The target is a bacterial DUF523 domain-containing protein.

Target sequence: MDKILVSACLMGHCVRYDGGHQKLLSQTIDLWQKQQRLVVLCPEVAGGLLTPRPPAEIQSATGQVMDIEGNDVSDAFNRGAQMALSICQQHQIRYALLKESSPSCGGKFIYNGEFSGSKIPGSGITAKLLKQHGVRVYGEQDLNDLIKMVNQN

Starting minibinder sequence: SRAEFNSLLRKIKRDIGLIAKYSAKYIDTLRKIEEQGGTKALLREAASLEDQLRDLHKWKNWHVQKAIRVAQQ

Computed backbone of the complex, before any changes:
Amino acid sequence: MDKILVSACLMGHCVRYDGGHQKLLSQTIDLWQKQQRLVVLCPEVAGGLLTPRPPAEIQSATGQVMDIEGNDVSDAFNRGAQMALSICQQHQIRYALLKESSPSCGGKFIYNGEFSGSKIPGSGITAKLLKQHGVRVYGEQDLNDLIKMVNQN
Amino acid sequence: SRAEFNSLLRKIKRDIGLIAKYSAKYIDTLRKIEEQGGTKALLREAASLEDQLRDLHKWKNWHVQKAIRVAQQ
């Protein structure tokens, strides 16, 4: 059975920048957790960032990850991404369910780097690395597509 | 410092303006859902705007808390 990498905040872990979570309510996710198919990670915390922490956005011009206070947090994001990739390789993980619009985990959209609420097409640091290595990344808005894919294979 | 405090006030004012802008967009999207039905695209847009508003409120709160800390120095 395939294991799935899951962003920790989607499982109810209070690891978001504000100390909160965005736990998904899904009978299928609950089943996969009982089947021990979920590998749970917060790449930002795994990379050494605290909870709570200043919000961060990727700077479009440089690719650097800057927090709202002007600090460069790129190294922590890159360390977390490498840890996520290492875990996927160790467990032969082909699927990831990651928090959409996160500067680490967003698969389709990220904020534009201006802390303006504006989302642009793009991938977070972890999501981009995983995609480059053949992991299929799904956001929470695409959970049903992930469920169909996992159940057919 | 006073300069740091004034910079934070400008950021808070900007945050309030952005919250108002995206709130108006959210209301417009809900009106479209009522008029046209909840297509996949409209429901995704509404969910995205709700997320954006949640983050904007938290960013405003971050600036407010920092402004209070600076004012107490």

All structures and binding effects described here are computed predictions, and none has been measured in an experiment.

## Trp62Lys

Each variant is compared with the template, the best design so far, which is initially the starting sequence. Trp62Lys replaces a tryptophan on binder helix 2 that lies against target Arg53, Pro54, Pro55, Ile68 and Glu69 and hydrogen-bonds to Glu69. Once this swap is made, the binder is predicted to grip the target far more loosely than the template does. No reliable bound arrangement emerges. Lysine could pair with Glu69, but its thin chain probably cannot cover the surface that the broad indole ring does.

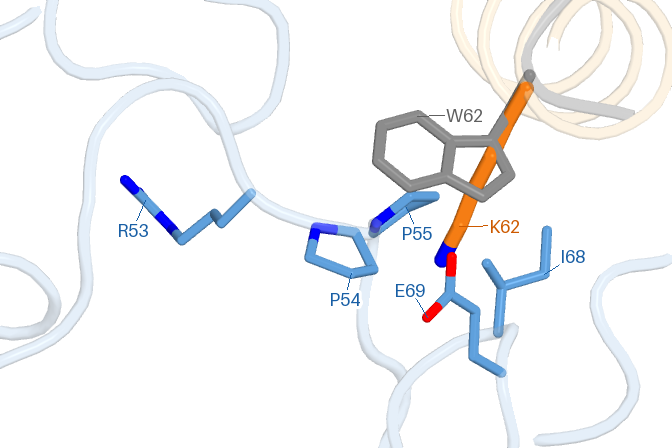
Trp62Lys overlaid on the template's pose, with the old side chain gray, the new one orange, and target Arg53, Pro54, Pro55, Ile68 and Glu69 blue. In every panel, a dashed line is a polar contact in that particular model; the description keeps to bonds found in a majority of the models.

## Leu56Val

Leu56Val shortens a helix 2 side chain resting on target Gly117. The swap likely leaves complex formation about unchanged, and the template stays. Valine only grazes Gly117. Elsewhere, binder Tyr22 gains a hydrogen bond to the target's Ser116 backbone, while binder Asp51 loses its salt bridge to target Lys119, changes that may offset each other.

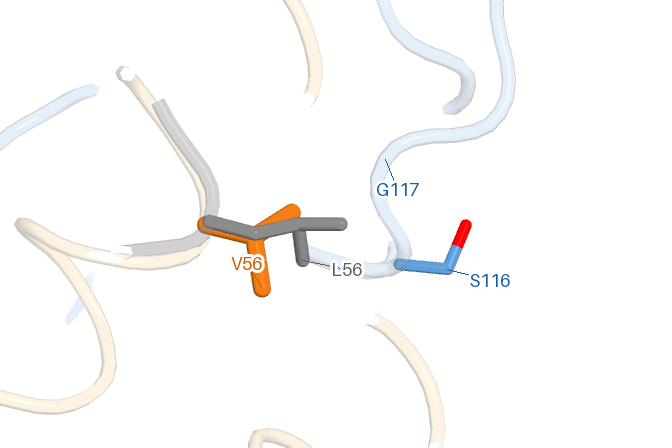
Leu56Val beside target Ser116 and Gly117.

## Trp59Tyr

Trp59Tyr changes a helix 2 ring seated among target Pro55, Ile68, Tyr111, Phe115 and Gly117. Following this swap, the target is predicted to be bound far better, and the variant becomes the template. Tyrosine keeps the contacts with Pro55, Ile68 and Phe115 and adds a hydrogen bond to target Glu57. Binder Asp55 and Leu56 settle against target Tyr17 and Ser116 respectively, although binder Asp51 loses its bridge to Lys119. A smaller ring with a polar tip seems to suit this hydrophobic site with an acidic edge.

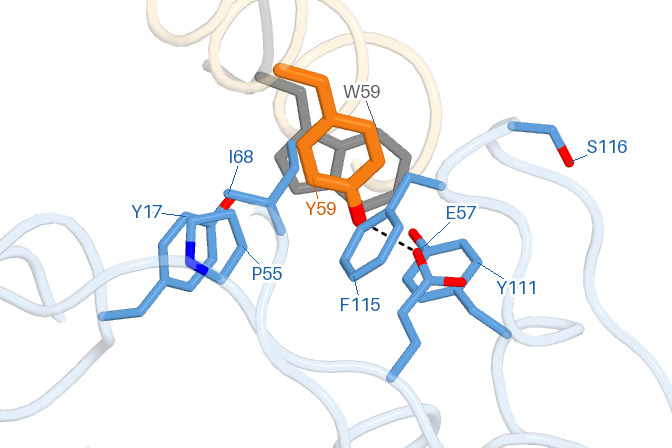
Trp59Tyr among target Pro55, Glu57, Ile68, Tyr111 and Phe115.

## Arg54Pro/Leu56Ala

Arg54Pro/Leu56Ala alters helix 2, where the arginine brushes target Gln22 and the leucine covers target Ser116 and Gly117. With both swaps made, the binder is expected to hold the target far more loosely. The variant cannot be placed with confidence. A mid-helix proline may distort the main binding helix, and alanine offers less packing surface, but the two effects cannot be separated.

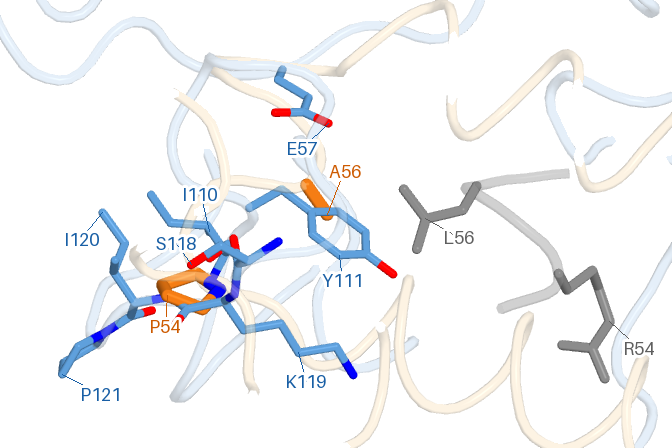
Arg54Pro/Leu56Ala overlaid on the template's pose, near target Glu57, Tyr111, Ser118 and Lys119.

## Tyr22Phe

Tyr22Phe removes the hydroxyl from a helix 1 residue that leans on target Gly117 and hydrogen-bonds to its backbone. The swap likely favors complex formation, and it is carried forward. Phenylalanine keeps the packing without the bond. Perhaps that bond does not repay the cost of stripping water from the hydroxyl, though the contacts alone do not explain the gain.

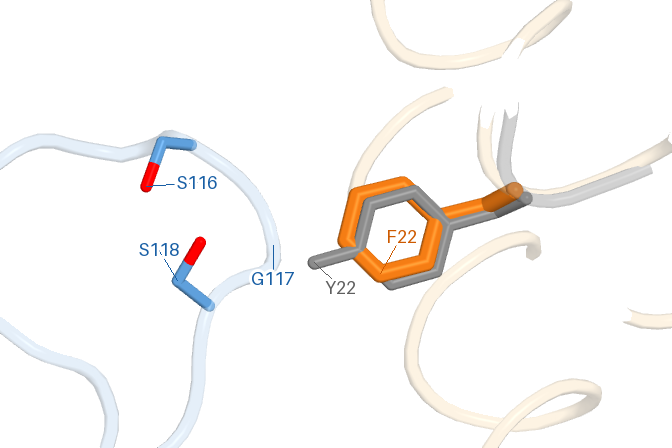
Tyr22Phe next to target Ser116, Gly117 and Ser118.

## Leu18His

Leu18His puts a polar ring on helix 1, where leucine touches target Ser116. Following the swap, the target is expected to be bound about as well as by the template, which is retained. Histidine also touches Ser116, while binder Arg14 stops packing there. This contact apparently does not require a strictly hydrophobic residue.

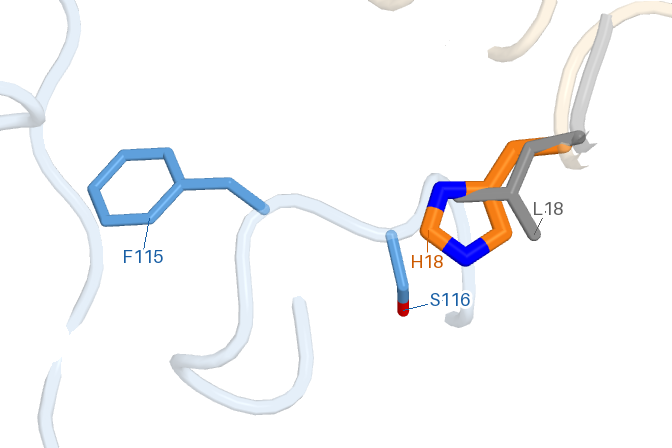
Leu18His beside target Phe115 and Ser116.

## Arg54Thr/Lys66His

Arg54Thr/Lys66His replaces two basic helix 2 residues in light contact with target Gln22 and Glu69 respectively. Once the pair is swapped, the predicted grip is looser than the template's. Neither new residue keeps a stable contact, and binder Trp62 loses its hydrogen bond to Glu69. These long side chains may support the interface edge, but neither swap can be blamed individually.

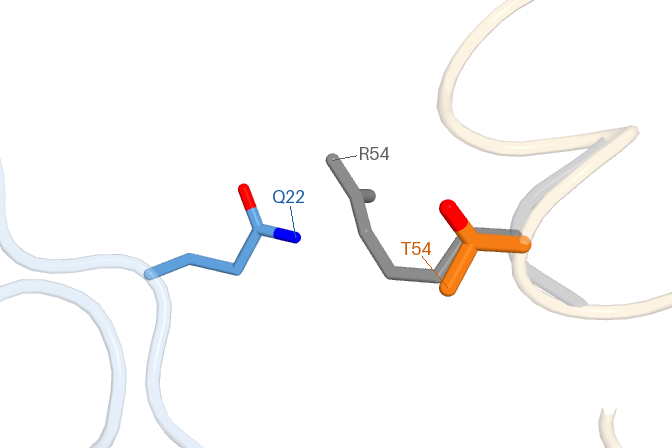
Arg54Thr near target Gln22.

## Leu18Phe

Leu18Phe enlarges the helix 1 leucine lying against target Ser116. Complex formation is likely little affected, so the template keeps leucine. Phenylalanine meets the same serine, binder Arg14 loses its packing there, and binder Lys58 gains a salt bridge to target Asp18. As with histidine, the ring finds no new partner, which suggests a tolerant position.

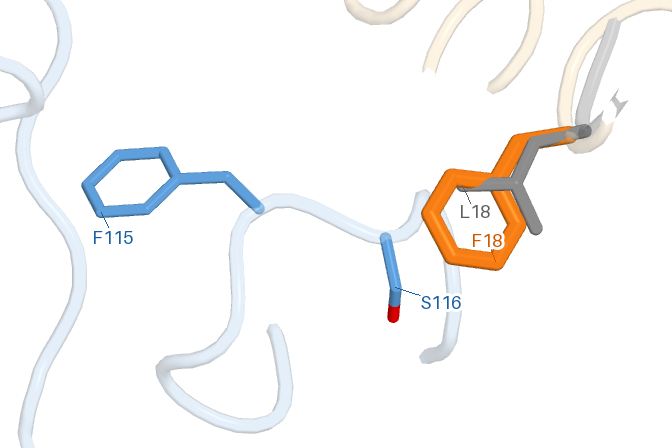
Leu18Phe beside target Phe115 and Ser116.

## Asp55Lys/Trp62Arg

Asp55Lys/Trp62Arg puts two positive side chains on helix 2. The aspartate forms a salt bridge with target Arg16 and hydrogen bonds with target Tyr17 and Tyr111, while the tryptophan covers target Arg53, Pro54, Ile68 and Glu69. After these swaps, the target is predicted to be bound far worse. No dependable complex is modelled. Lysine probably repels Arg16 and arginine may repel Arg53, although losing the tryptophan could be enough, as Trp62Lys suggests.

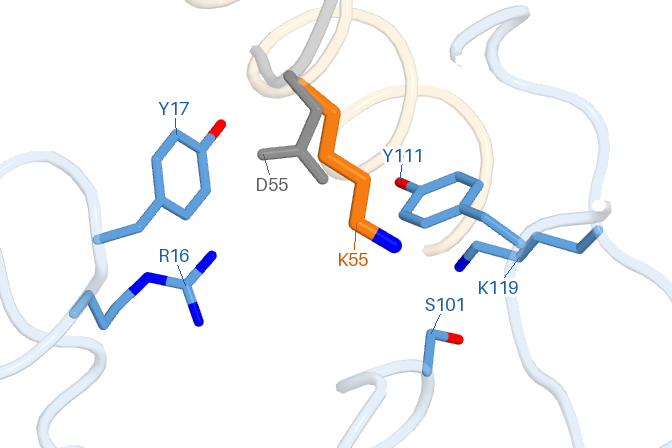
Asp55Lys overlaid on the template's pose, among target Arg16, Tyr17, Tyr111 and Lys119.

## Arg14His

Arg14His replaces a helix 1 arginine that hydrogen-bonds to the target backbone at Glu114 and Phe115 and rests on Ser116. With this swap, the binder is expected to grip more loosely than the template. Histidine makes no lasting target contact, perhaps because it is too short to reach the loop. A new contact between binder Trp62 and target Pro55 does not appear to compensate.

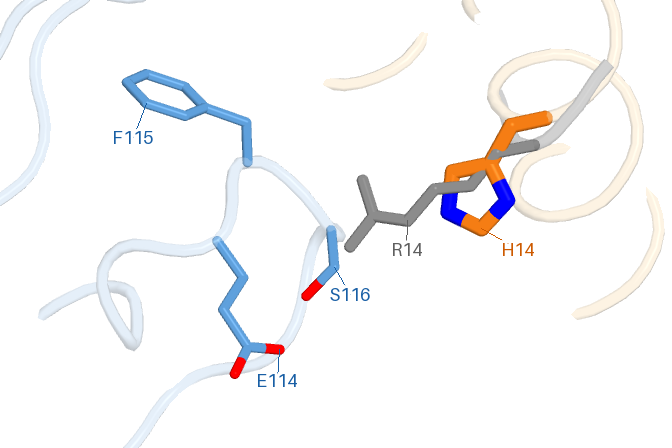
Arg14His opposite target Glu114, Phe115 and Ser116.

## Arg14Gln

Arg14Gln substitutes a neutral amide for the same arginine, the partner of target Glu114, Phe115 and Ser116. The swap likely disfavors complex formation, and arginine stays. Glutamine can donate hydrogen bonds but finds no steady partner, so reach or charge may matter in this template.

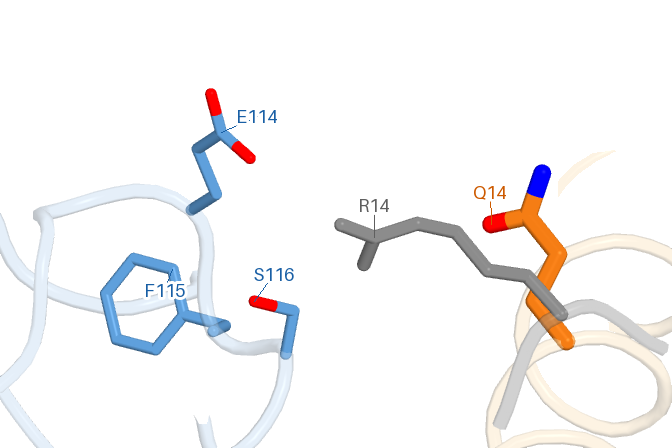
Arg14Gln opposite target Glu114, Phe115 and Ser116.

## Gln52Asp

Gln52Asp changes a helix 2 glutamine that lies against target Tyr111 and Lys119 and hydrogen-bonds to the Gly117 backbone. Following the swap, the target is predicted to be bound far worse than by the template. Aspartate gains a hydrogen bond to Tyr111 and a salt bridge to Lys119, but loses the packing and the backbone bond. Its new partners probably cannot offset those losses and the cost of partly burying a charge.

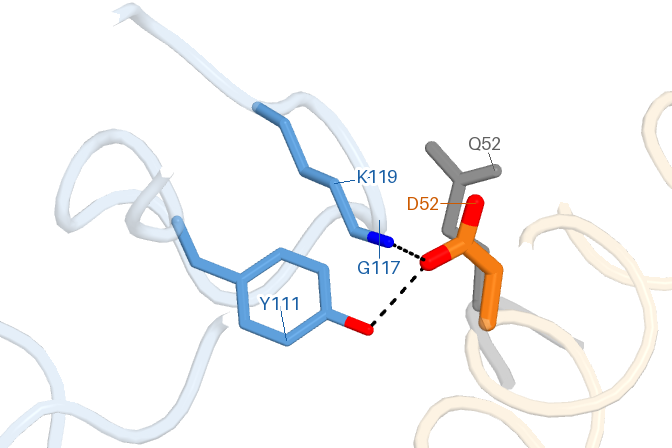
Gln52Asp among target Tyr111, Gly117 and Lys119.

## Arg44Asp/Lys58Gly

Arg44Asp/Lys58Gly alters two separate parts of helix 2. The arginine touches target Gln141, bonds to its backbone and pairs with target Asp142, while the lysine lies against target Tyr17 and Asp18. Once both are swapped, the binder is predicted to grip more tightly, and this variant becomes the template.

The new residues scarcely reach the target, but binder Lys40 takes over the bonds to Gln141 and Asp142. Removing positive charge near target Lys108 and Arg16 might also help, although binder Arg54 now approaches Arg16. Neither swap is tested alone, so the gain belongs to the pair.

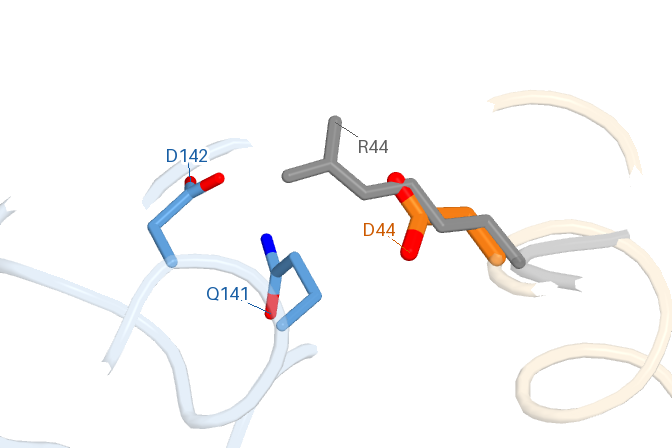
Arg44Asp near target Gln141 and Asp142.

## Asp55Tyr

Asp55Tyr places an aromatic ring where the helix 2 aspartate bonds to target Arg16, Tyr17 and Tyr111. The swap likely disfavors complex formation strongly. Tyrosine contacts target Tyr17, Pro55, Glu57 and Tyr111 and hydrogen-bonds to Glu57 and the Ala56 backbone, yet the original salt bridge and hydrogen bonds vanish. A compact carboxylate matched to that polar cluster seems worth more than broader contact.

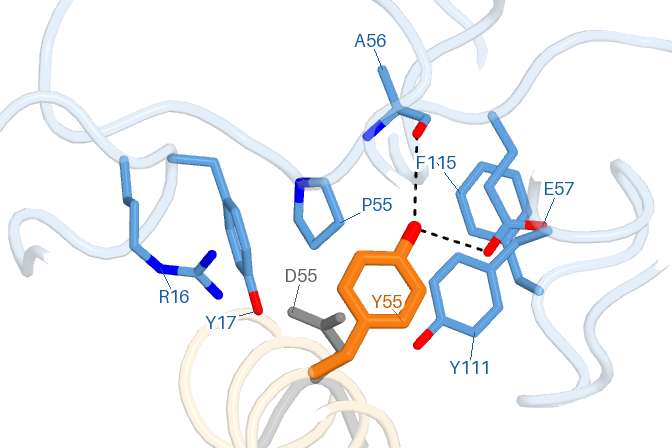
Asp55Tyr among target Arg16, Tyr17, Ala56, Glu57 and Tyr111.

## Lys40Arg

Lys40Arg keeps the charge of the helix 2 residue that now engages target Asp142 and the Gln141 backbone. Following the swap, the target is expected to be bound about equally well, and the template stands. Arginine pairs with both Asp142 and target Asp145 but gives up the backbone bond, apparently an even trade.

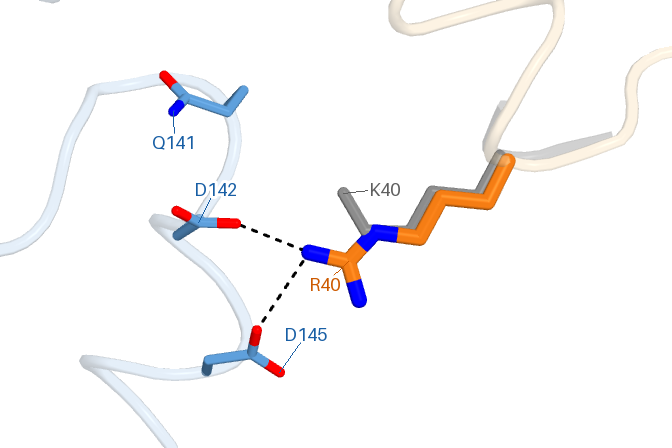
Lys40Arg near target Gln141, Asp142 and Asp145.

## Gln52Pro

Gln52Pro removes the helix 2 amide that bonds to the target's Gly117 backbone and sits against Tyr111 and Lys119. With proline in place, the modelled grip is looser than the template's. Proline touches Gly117 and Lys119 but, like aspartate, cannot donate the hydrogen bond. Binder Lys40 and Ser48 also lose their bonds to the target, possibly because the helix shifts.

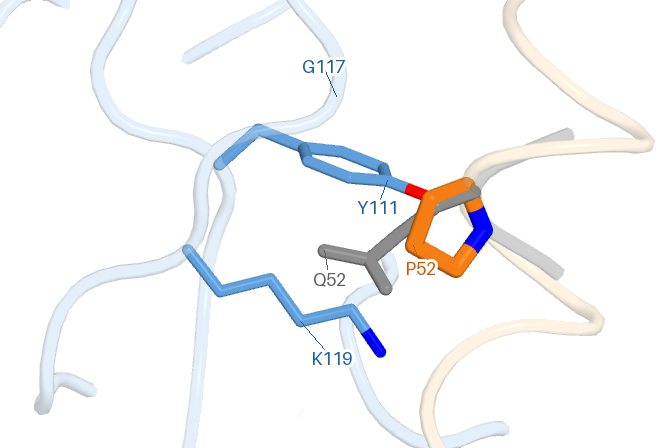
Gln52Pro among target Tyr111, Gly117 and Lys119.

## Lys66Arg

Lys66Arg changes a residue late in helix 2 that rests on target Glu69 and forms a salt bridge with it. The swap likely leaves complex formation essentially unaffected and is not kept. Arginine reproduces both interactions, so either positive side chain seems adequate.

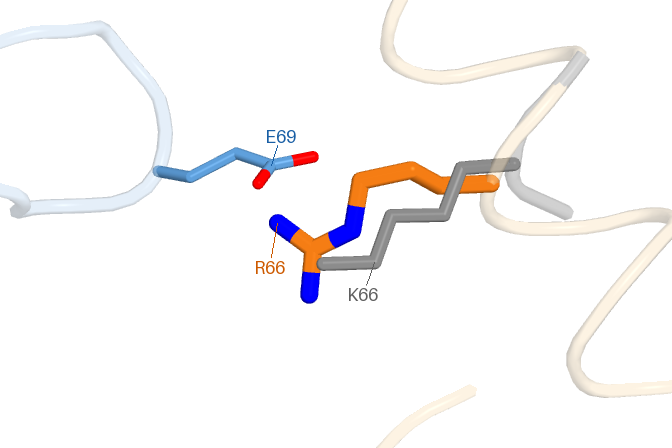
Lys66Arg beside target Glu69.

## Arg14Thr

Arg14Thr shortens the helix 1 arginine that still bonds to the target backbone at Glu114 and Phe115. After this swap, the target is predicted to be bound about as well as by the template, which remains in place. Threonine makes no persistent contact, just like histidine and glutamine. Arginine may matter less after Arg44Asp/Lys58Gly, but the contacts do not explain the different outcomes.

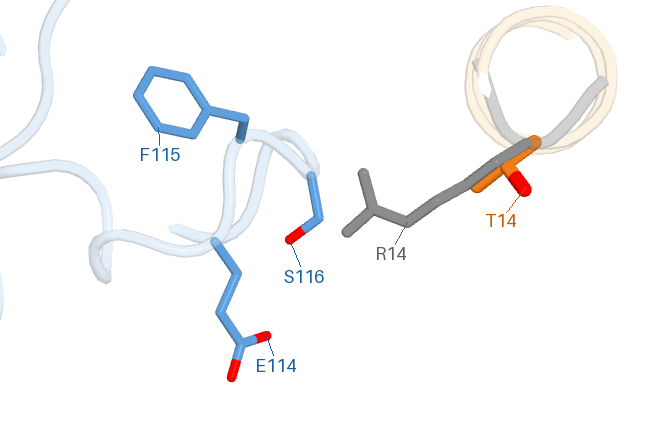
Arg14Thr opposite target Glu114, Phe115 and Ser116.

## What the target wants

The best design carries Tyr22Phe/Arg44Asp/Lys58Gly/Trp59Tyr. It is predicted to bind far better than the starting design, and its interface is modelled with confidence.

Final sequence: SRAEFNSLLRKIKRDIGLIAKFSAKYIDTLRKIEEQGGTKALLDEAASLEDQLRDLHGYKNWHVQKAIRVAQQ

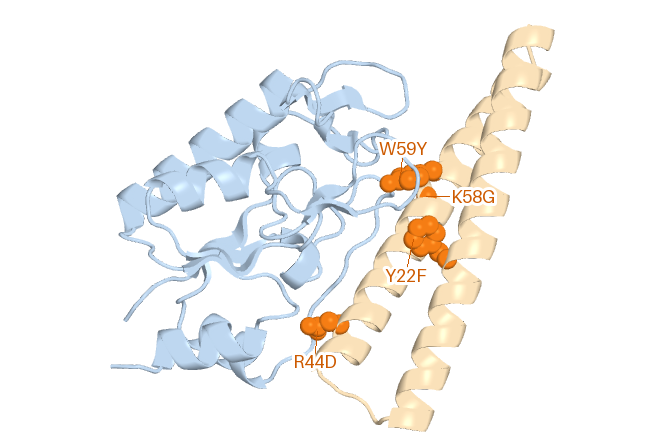
The final complex, with the target pale blue, the binder pale orange, and side chains that differ from the start as orange spheres.

The predictions favor an interface carried by binder helix 2. Position 52 suits a glutamine that bonds to the target's Gly117 backbone, and position 55 an aspartate facing target Arg16, Tyr17 and Tyr111. Tyrosine at 59 gives the largest predicted gain, combining hydrophobic packing with a bond to target Glu57. Position 62 favors tryptophan's broad ring across target Arg53, Pro54, Pro55 and Ile68.

Around this core, the predictions prefer phenylalanine to tyrosine at binder position 22, and favor Asp44 and Gly58 as a pair. Lysine or arginine serves at 40 and 66, opposite target Asp142 and Glu69. Position 18 accepts leucine, histidine or phenylalanine, and 56 accepts leucine or valine. Arginine is the safest choice at 14, though threonine matches it in the final template.

The predictions argue against proline within helix 2, a basic residue replacing Trp62, a bulky or positive residue at 55, and replacing Arg54 and Lys66 together. They also caution against judging a swap by its new contacts alone, since Gln52Asp and Asp55Tyr both form new bonds yet are predicted to bind far worse.